The target is a HicB family protein from Hyphomicrobiales.

Target sequence: MAKVTYYVALPFVWTEDGELVAGDAKEFQSAGAAVGEAQRMALKAAGAVAFQRHGDPASGEFEDAVVIQRFGNVPNDEQLLGG

Starting nanobody, numbered sequentially along the chain: QVQLQESGGGLVQAGGSLRLSCAASGRSSRIYNYGWYRQAPGKEREFVATISLLENTNYADSVKGRFTISRDNAKNTVYLQMNSLKPEDTAVYYCAADTSVRGLFRPPREEWFDYWGQGTQVTVSS

This is the structural model for those sequences.
């Protein structure tokens, strides 16, 4: 299997304890589609992130995600990327 | 707090298979990564495999093609299917969980796992 690039829109919602947690992701074949969906998700959720993944879907080995755009309330860079 | 309980370890002949399970319980809202690590006598604990909430996986070179990590989010359980076992796979196998969202964006490091099981012994005889 060749490596692929695909794009993810990932919503975030507040828990009762005030923590942001990830909801159900959607996958796309273009950055624009993922950004548009993340923007729409942020209208109903606390926030959303659009990001890309590059790797081998057969093995599941992927490089670090690259954040494209954030909308609304999402974890900060330290929380998303690890200090 | 997250509690992890491993099962499925035991004694097996070389060439055989085992499936480890690790059930997570507690009030944690989301486990973003599970990991399996192992420690043989006299050696440092070593990485075996990880799986993210998005089901991205990573494997140590020594187990690629033989071991498969998977997770069932509805059951809060992670699995390790171990095929073609070798005596070198003999170790205590530890399940680990990471509840930090950073694990969705980068492969996790061992020190990011805050929750660990007590371990299950896998012994592969020749």
């Amino acid at each position: 299997m060749a490596k692929v690039t695909y794009y993810v829109a990932l919503p975030f919602v507040w828990t009762e304890d005030g923590e942001l947690v990830a909801g159900d992701a959607k996958e796309f074949q273009s950055a624009g589609a993922a950004v548009g969906e993340a923007q729409r998700m942020a209208l109903k959720a606390a926030g959303a992130v659009a990001f890309q993944r590059h790797g081998d879907p057969a093995s599941g080995e992927f490089e670090d995600a690259v954040v494209i755009q954030r909308f609304g309330n999402v974890p900060n860079d330290e929380q998303l990327l690890g200090g | 707090q997250v509690q992890l309980q491993e099962s499925g370890g035991g004694l097996v002949q070389a060439g055989g298979s085992l499936r480890l399970s690790c059930a997570a319980s507690g009030r944690s809202s989301r486990i973003y990564n599970y990991g399996w690590y192992r420690q043989a006598p006299g050696k440092e604990r070593e990485f075996v495999a990880t799986i993210s909430l998005l089901e991205n996986t990573n494997y140590a070179d020594s187990v690629k093609g033989r071991f498969t990590i998977s997770r069932d989010n509805a059951k809060n359980t992670v699995y390790l299917q171990m095929n073609s076992l070798k005596p070198e796979d003999t170790a205590v196998y530890y399940c680990a969980a990471d509840t930090s969202v950073r694990g969705l964006f980068r492969p996790p490091r061992e020190e990011w796992f805050d929750y660990w099981g007590q371990g299950t012994q896998v012994t592969v005889s020749s």

All structures and binding effects here are computed rather than measured.

Does Y34M+S52N weaken binding? No, it is predicted to strengthen it. Binder position 34, in CDR1, has no steady target contact before or after, while the new N52 in CDR2 just grazes target R53. Nearby, binder N56 trades packing against target F62 for a hydrogen bond to target Y6, and CDR3 loses some contact. These shifts don't clearly explain the gain or single out either replacement. Both carry forward into the parent, the best design so far, on which each step builds.

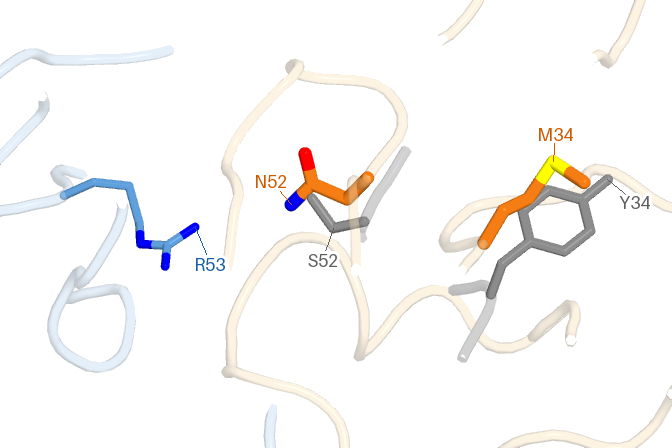
S52N+Y34M near target R53, with old side chains in gray, new ones in orange and the target in blue. Only one of the repeated predictions is pictured each time, with dashes for its possible hydrogen bonds; a bond that most other predictions lack is treated as absent in the text.

Does F105P make the nanobody bind better? No, predicted binding is far worse. In the parent's CDR3, F105 nestles against target L10, F51, A65, L80 and L81, and its backbone hydrogen bonds with that of A65. The variant cannot be placed reliably on the target. Proline lacks both the aromatic ring and a backbone NH, so it probably serves this hydrophobic patch poorly.

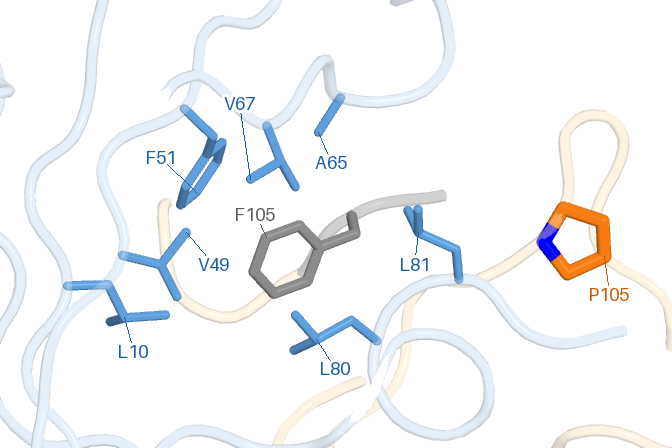
F105P laid onto the parent's pose, with target L10, F51, A65, L80 and L81.

Is Y32F bad news for binding? Yes, predicted binding suffers badly. Y32 in CDR1 rests against target A22 and hydrogen bonds to its backbone. With phenylalanine, no convincing complex emerges. Since only the hydroxyl is removed, that hydrogen bond looks important.

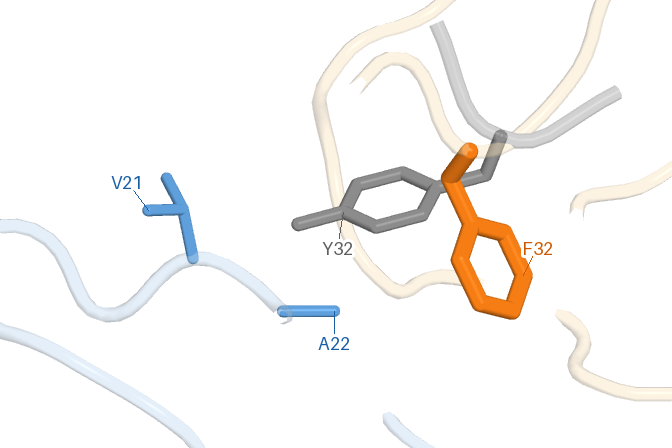
Y32F beside target V21 and A22.

Is P107R a neutral change as far as binding goes? No, it is predicted to be beneficial. The CDR3 proline only brushes target F62 and D64, whereas arginine hydrogen bonds to D64 through its own backbone. Binder F105 also picks up target V67. The benefit may owe more to freeing a backbone NH than to adding a positive charge. R107 joins the parent.

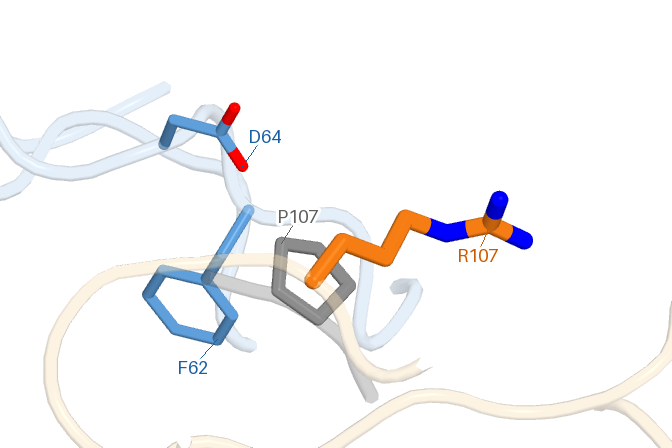
P107R with target F62 and D64.

Would L53D make the binder better? Probably not; modelled binding is worse. Neither side chain at this CDR2 position keeps steady contact with the target. Elsewhere, binder V101 loses its packing against target F12, while binder R102 gains target G82. The cost seems indirect, and local contacts don't explain it.

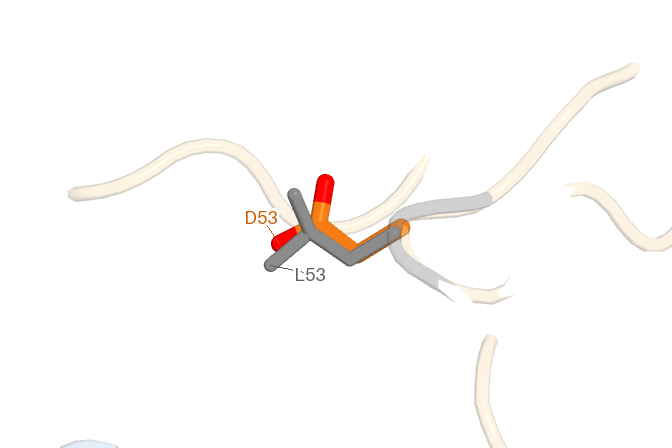
L53D, with no target residue close enough to draw.

Is the interaction likely to be reinforced by T57S+V101Y? No, it is predicted to be undermined. In CDR2, T57's light touch gives way to hydrogen bonds between S57 and the backbone of target S59, G60 and E61. In CDR3, Y101 keeps valine's packing against target F12, P75 and L80 and adds A22. The extra contacts don't add up to a better design, and this step alone cannot say which replacement is responsible.

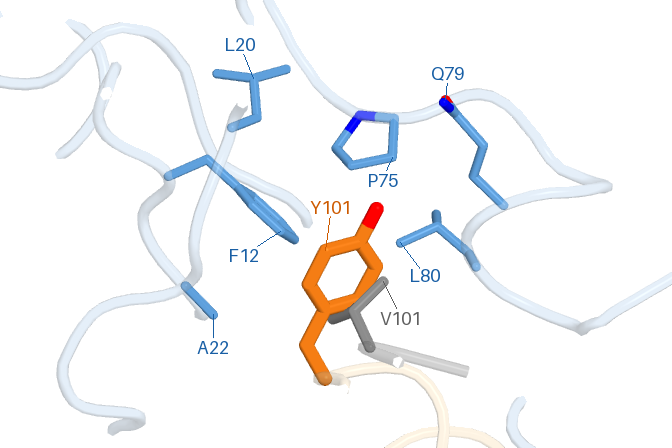
V101Y among target F12, A22, P75 and L80.

Does T57D+R102E+F105Y weaken binding? Yes, severely, according to the prediction. In the parent, T57 and R102 touch the target lightly while F105 sits in its hydrophobic patch; the variant has no dependable bound arrangement. A hydroxyl may be unwelcome in that patch, or the new aspartate may repel target E61, but the three effects cannot be separated.

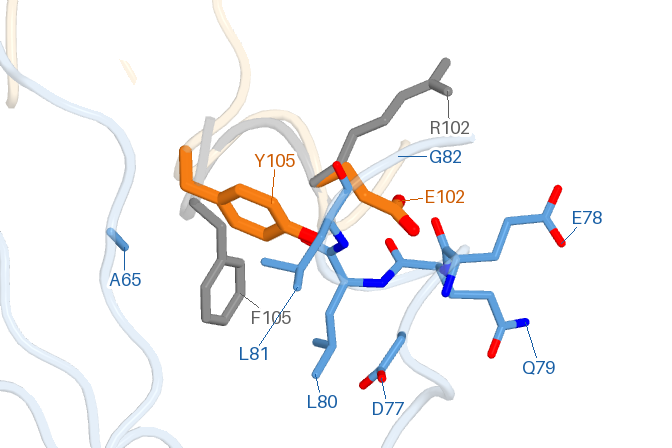
F105Y+R102E laid onto the parent's pose, with target A65 and D77 through G82.

Does V101Y on its own improve binding? No, predicted binding is far worse. Valine's contacts with target F12, P75 and L80 give way to an uncertain placement of the whole binder, suggesting that tyrosine is too bulky here. The loss is smaller when T57S accompanies it, so the serine may cushion the damage.

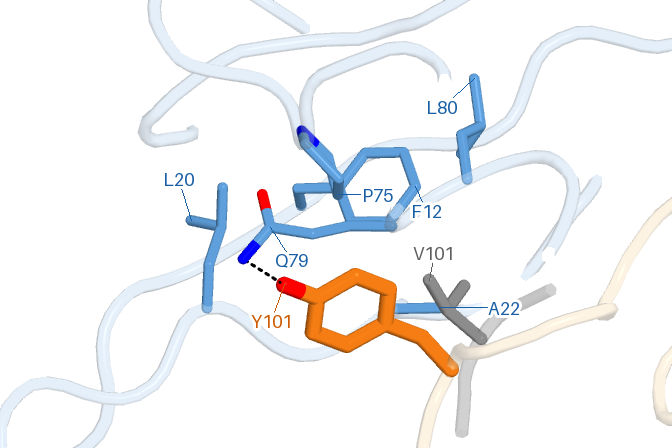
V101Y with target F12, L20, P75 and L80.

Is L53D+N56I+R107P bad news for binding? Yes, computed binding falls sharply. Binder I56 still packs against target F62, but replaces asparagine's hydrogen bond to target R53 with packing. Restoring proline at 107 removes the backbone bond to target D64. L53D and proline at 107 have each fared worse already, so the share due to N56I is unclear.

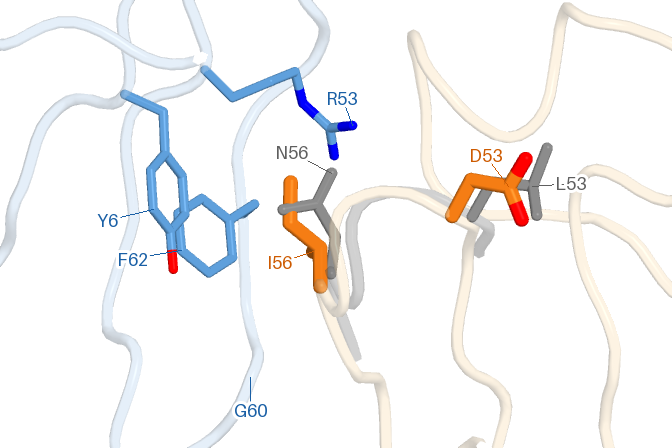
N56I+L53D with target Y6, R53, G60 and F62.

Is L54Q neutral for binding? Yes, the prediction is about the same. The CDR2 leucine leans on target F51, while glutamine only skims target V8, A25, E27 and F51. That hydrophobic contact appears dispensable, but with nothing gained, the parent keeps L54.

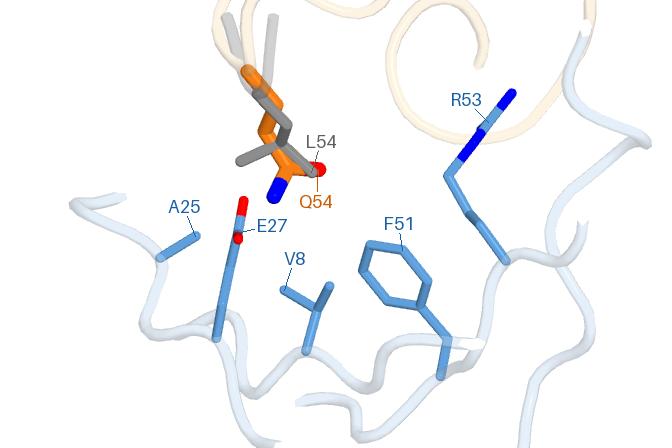
L54Q near target V8, A25, E27 and F51.

Would R102W make the binder better? Probably not; it looks far worse in the prediction. The CDR3 arginine lies loosely along target Q79 through G82. Tryptophan packs against Q79 and hydrogen bonds to its backbone, while binder F105 loses target V67. The large ring may nudge the loop out of place, though the contacts hardly account for so big a drop.

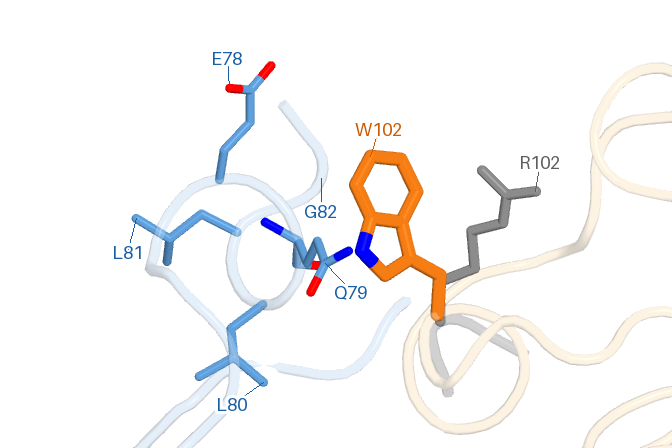
R102W alongside target E78 through G82.

Is Y32F+N56I likely to reinforce the interaction? No, it is expected to undermine it badly. The two replacements remove the polar groups that bond to target A22 and R53, and the variant finds no credible position on the target. Y32F is very damaging by itself, so this says little about N56I.

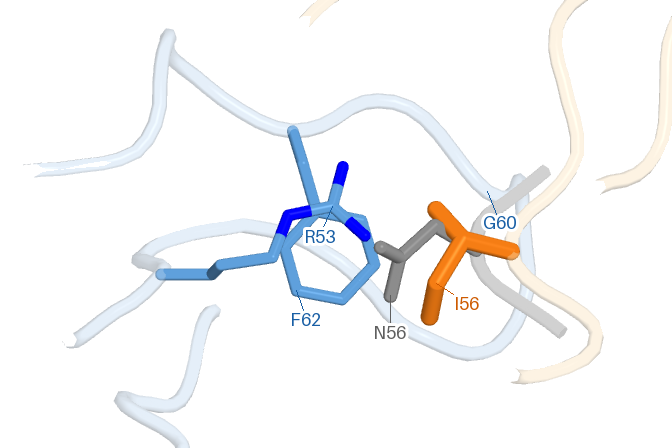
N56I with target R53, G60 and F62.

Does R30M+T57V+R106V weaken binding? No, predicted binding strengthens. Where T57 made only glancing contact, V57 packs against target G60 and E61 and forms a backbone hydrogen bond with G60. M30 in CDR1 gives up arginine's hydrogen bond to target A22. V106 in CDR3 still packs against target D64 and L81, but loses the salt bridge to the former and the hydrogen bond to the latter. A closer fit at 57 may outweigh those losses, though no replacement is tested alone. All three enter the parent.

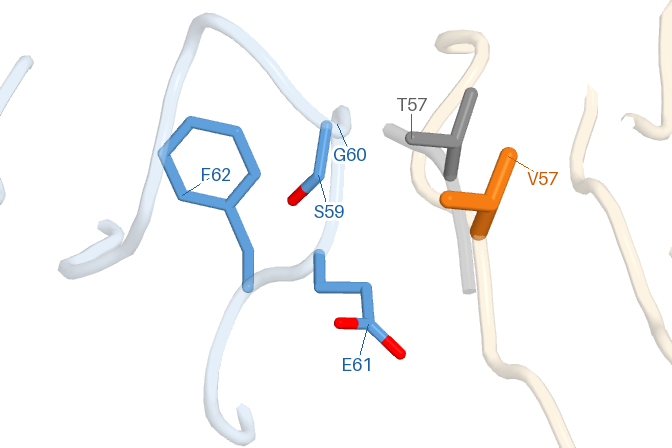
T57V beside target S59, G60, E61 and F62.

Does Y32G+N58D help the nanobody bind? No, modelled binding is far worse, and the bound geometry becomes uncertain. Glycine removes both the ring and the hydroxyl that meet target A22. Binder N58 lightly touches target E61 and F62, so aspartate there could add charge repulsion. Losing the tyrosine is a plausible cause, given Y32F, but both may contribute.

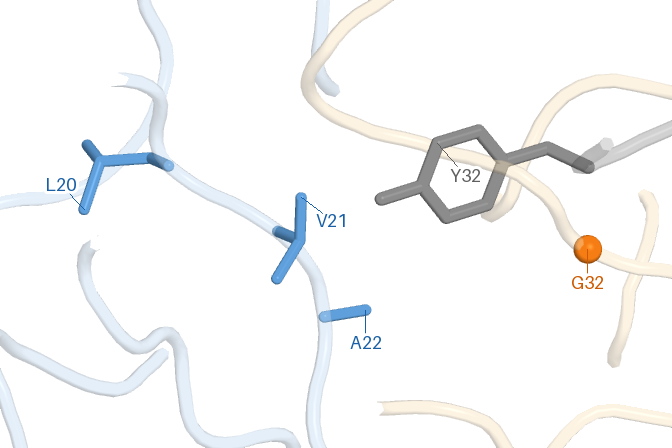
Y32G with target L20, V21 and A22.

Is Y32F+V106I bad news for binding? Yes, predicted binding suffers heavily. The parent holds target A22 with Y32, and target D64 and L81 with V106, but the variant yields no trustworthy complex. The missing hydroxyl is again the likely problem, which leaves isoleucine's own effect unknown.

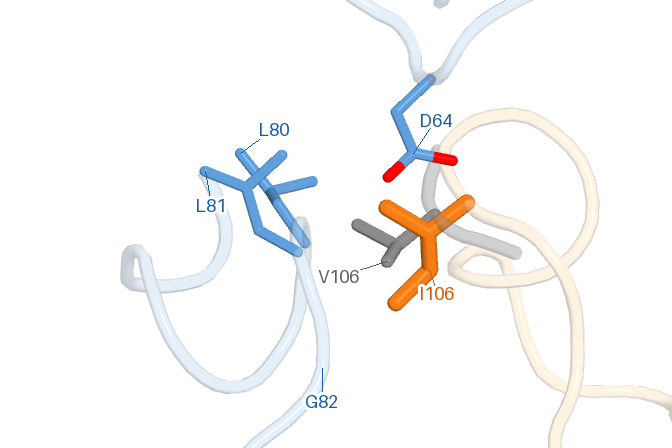
V106I near target D64, L80, L81 and G82.

Is V101Y a neutral change in the current parent? No, it is predicted to be strongly detrimental. Instead of packing against target F12, P75 and L80 as valine does, tyrosine lies against target L20 and Q79 and hydrogen bonds to the L20 backbone. Binder V57 and Y59 also lose their packing against target E61. The larger side chain seems to fit valine's site poorly, with effects reaching CDR2.

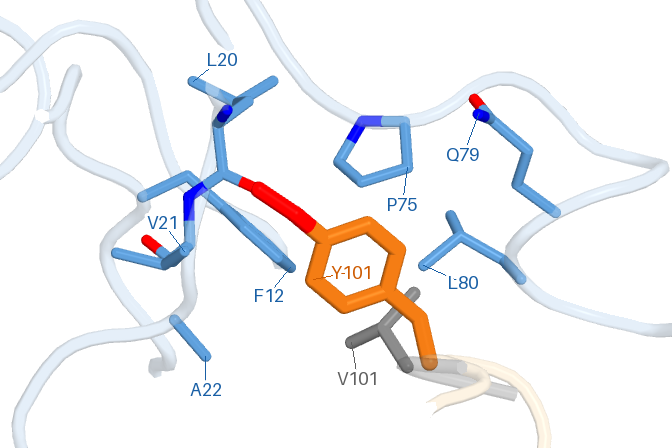
V101Y with target F12, L20, P75, Q79 and L80.

The best design overall carries R30M+Y34M+S52N+T57V+R106V+P107R. It is predicted to bind far better than the starting nanobody, with moderate confidence in the modelled interface.

Final sequence: QVQLQESGGGLVQAGGSLRLSCAASGRSSMIYNMGWYRQAPGKEREFVATINLLENVNYADSVKGRFTISRDNAKNTVYLQMNSLKPEDTAVYYCAADTSVRGLFVRPREEWFDYWGQGTQVTVSS

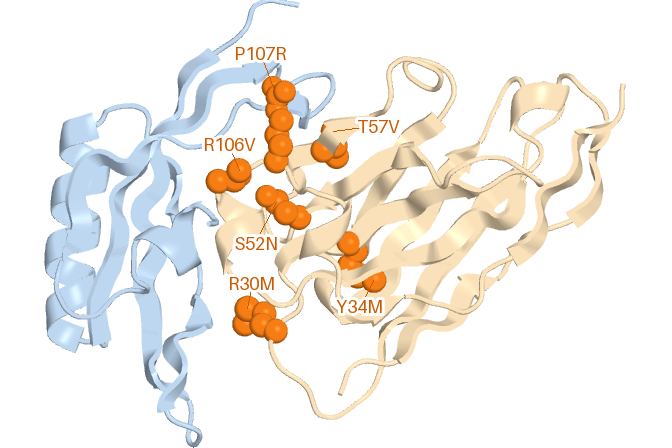
The final complex, with the target in pale blue, the binder in pale orange and side chains that differ from the start as orange spheres.

So what does this target want from a binder? The predictions favor a CDR3 with well-fitted hydrophobic side chains: phenylalanine at 105 against target L10, F51, A65 and L80, and a compact valine at 101 against target F12, P75 and L80. In CDR1 they favor tyrosine at 32, with its hydroxyl available to the backbone of target A22.

Backbone hydrogen bonds surround these anchors, linking binder 57 to target G60, binder 105 to target A65 and binder 107 to target D64. Valine suits 57 in the combination tested, and arginine beats proline at 107. Binder N56 and K64 add polar contacts with target R53 and E61, respectively. There appears to be more freedom at binder 54, and the arginines at 30 and 106 can go, at least alongside T57V.

On the binder, the predictions argue against replacing Y32, putting proline at 105 or 107, placing aspartate at 53, or adding a large aromatic such as tyrosine at 101 or tryptophan at 102, even when it makes new contacts.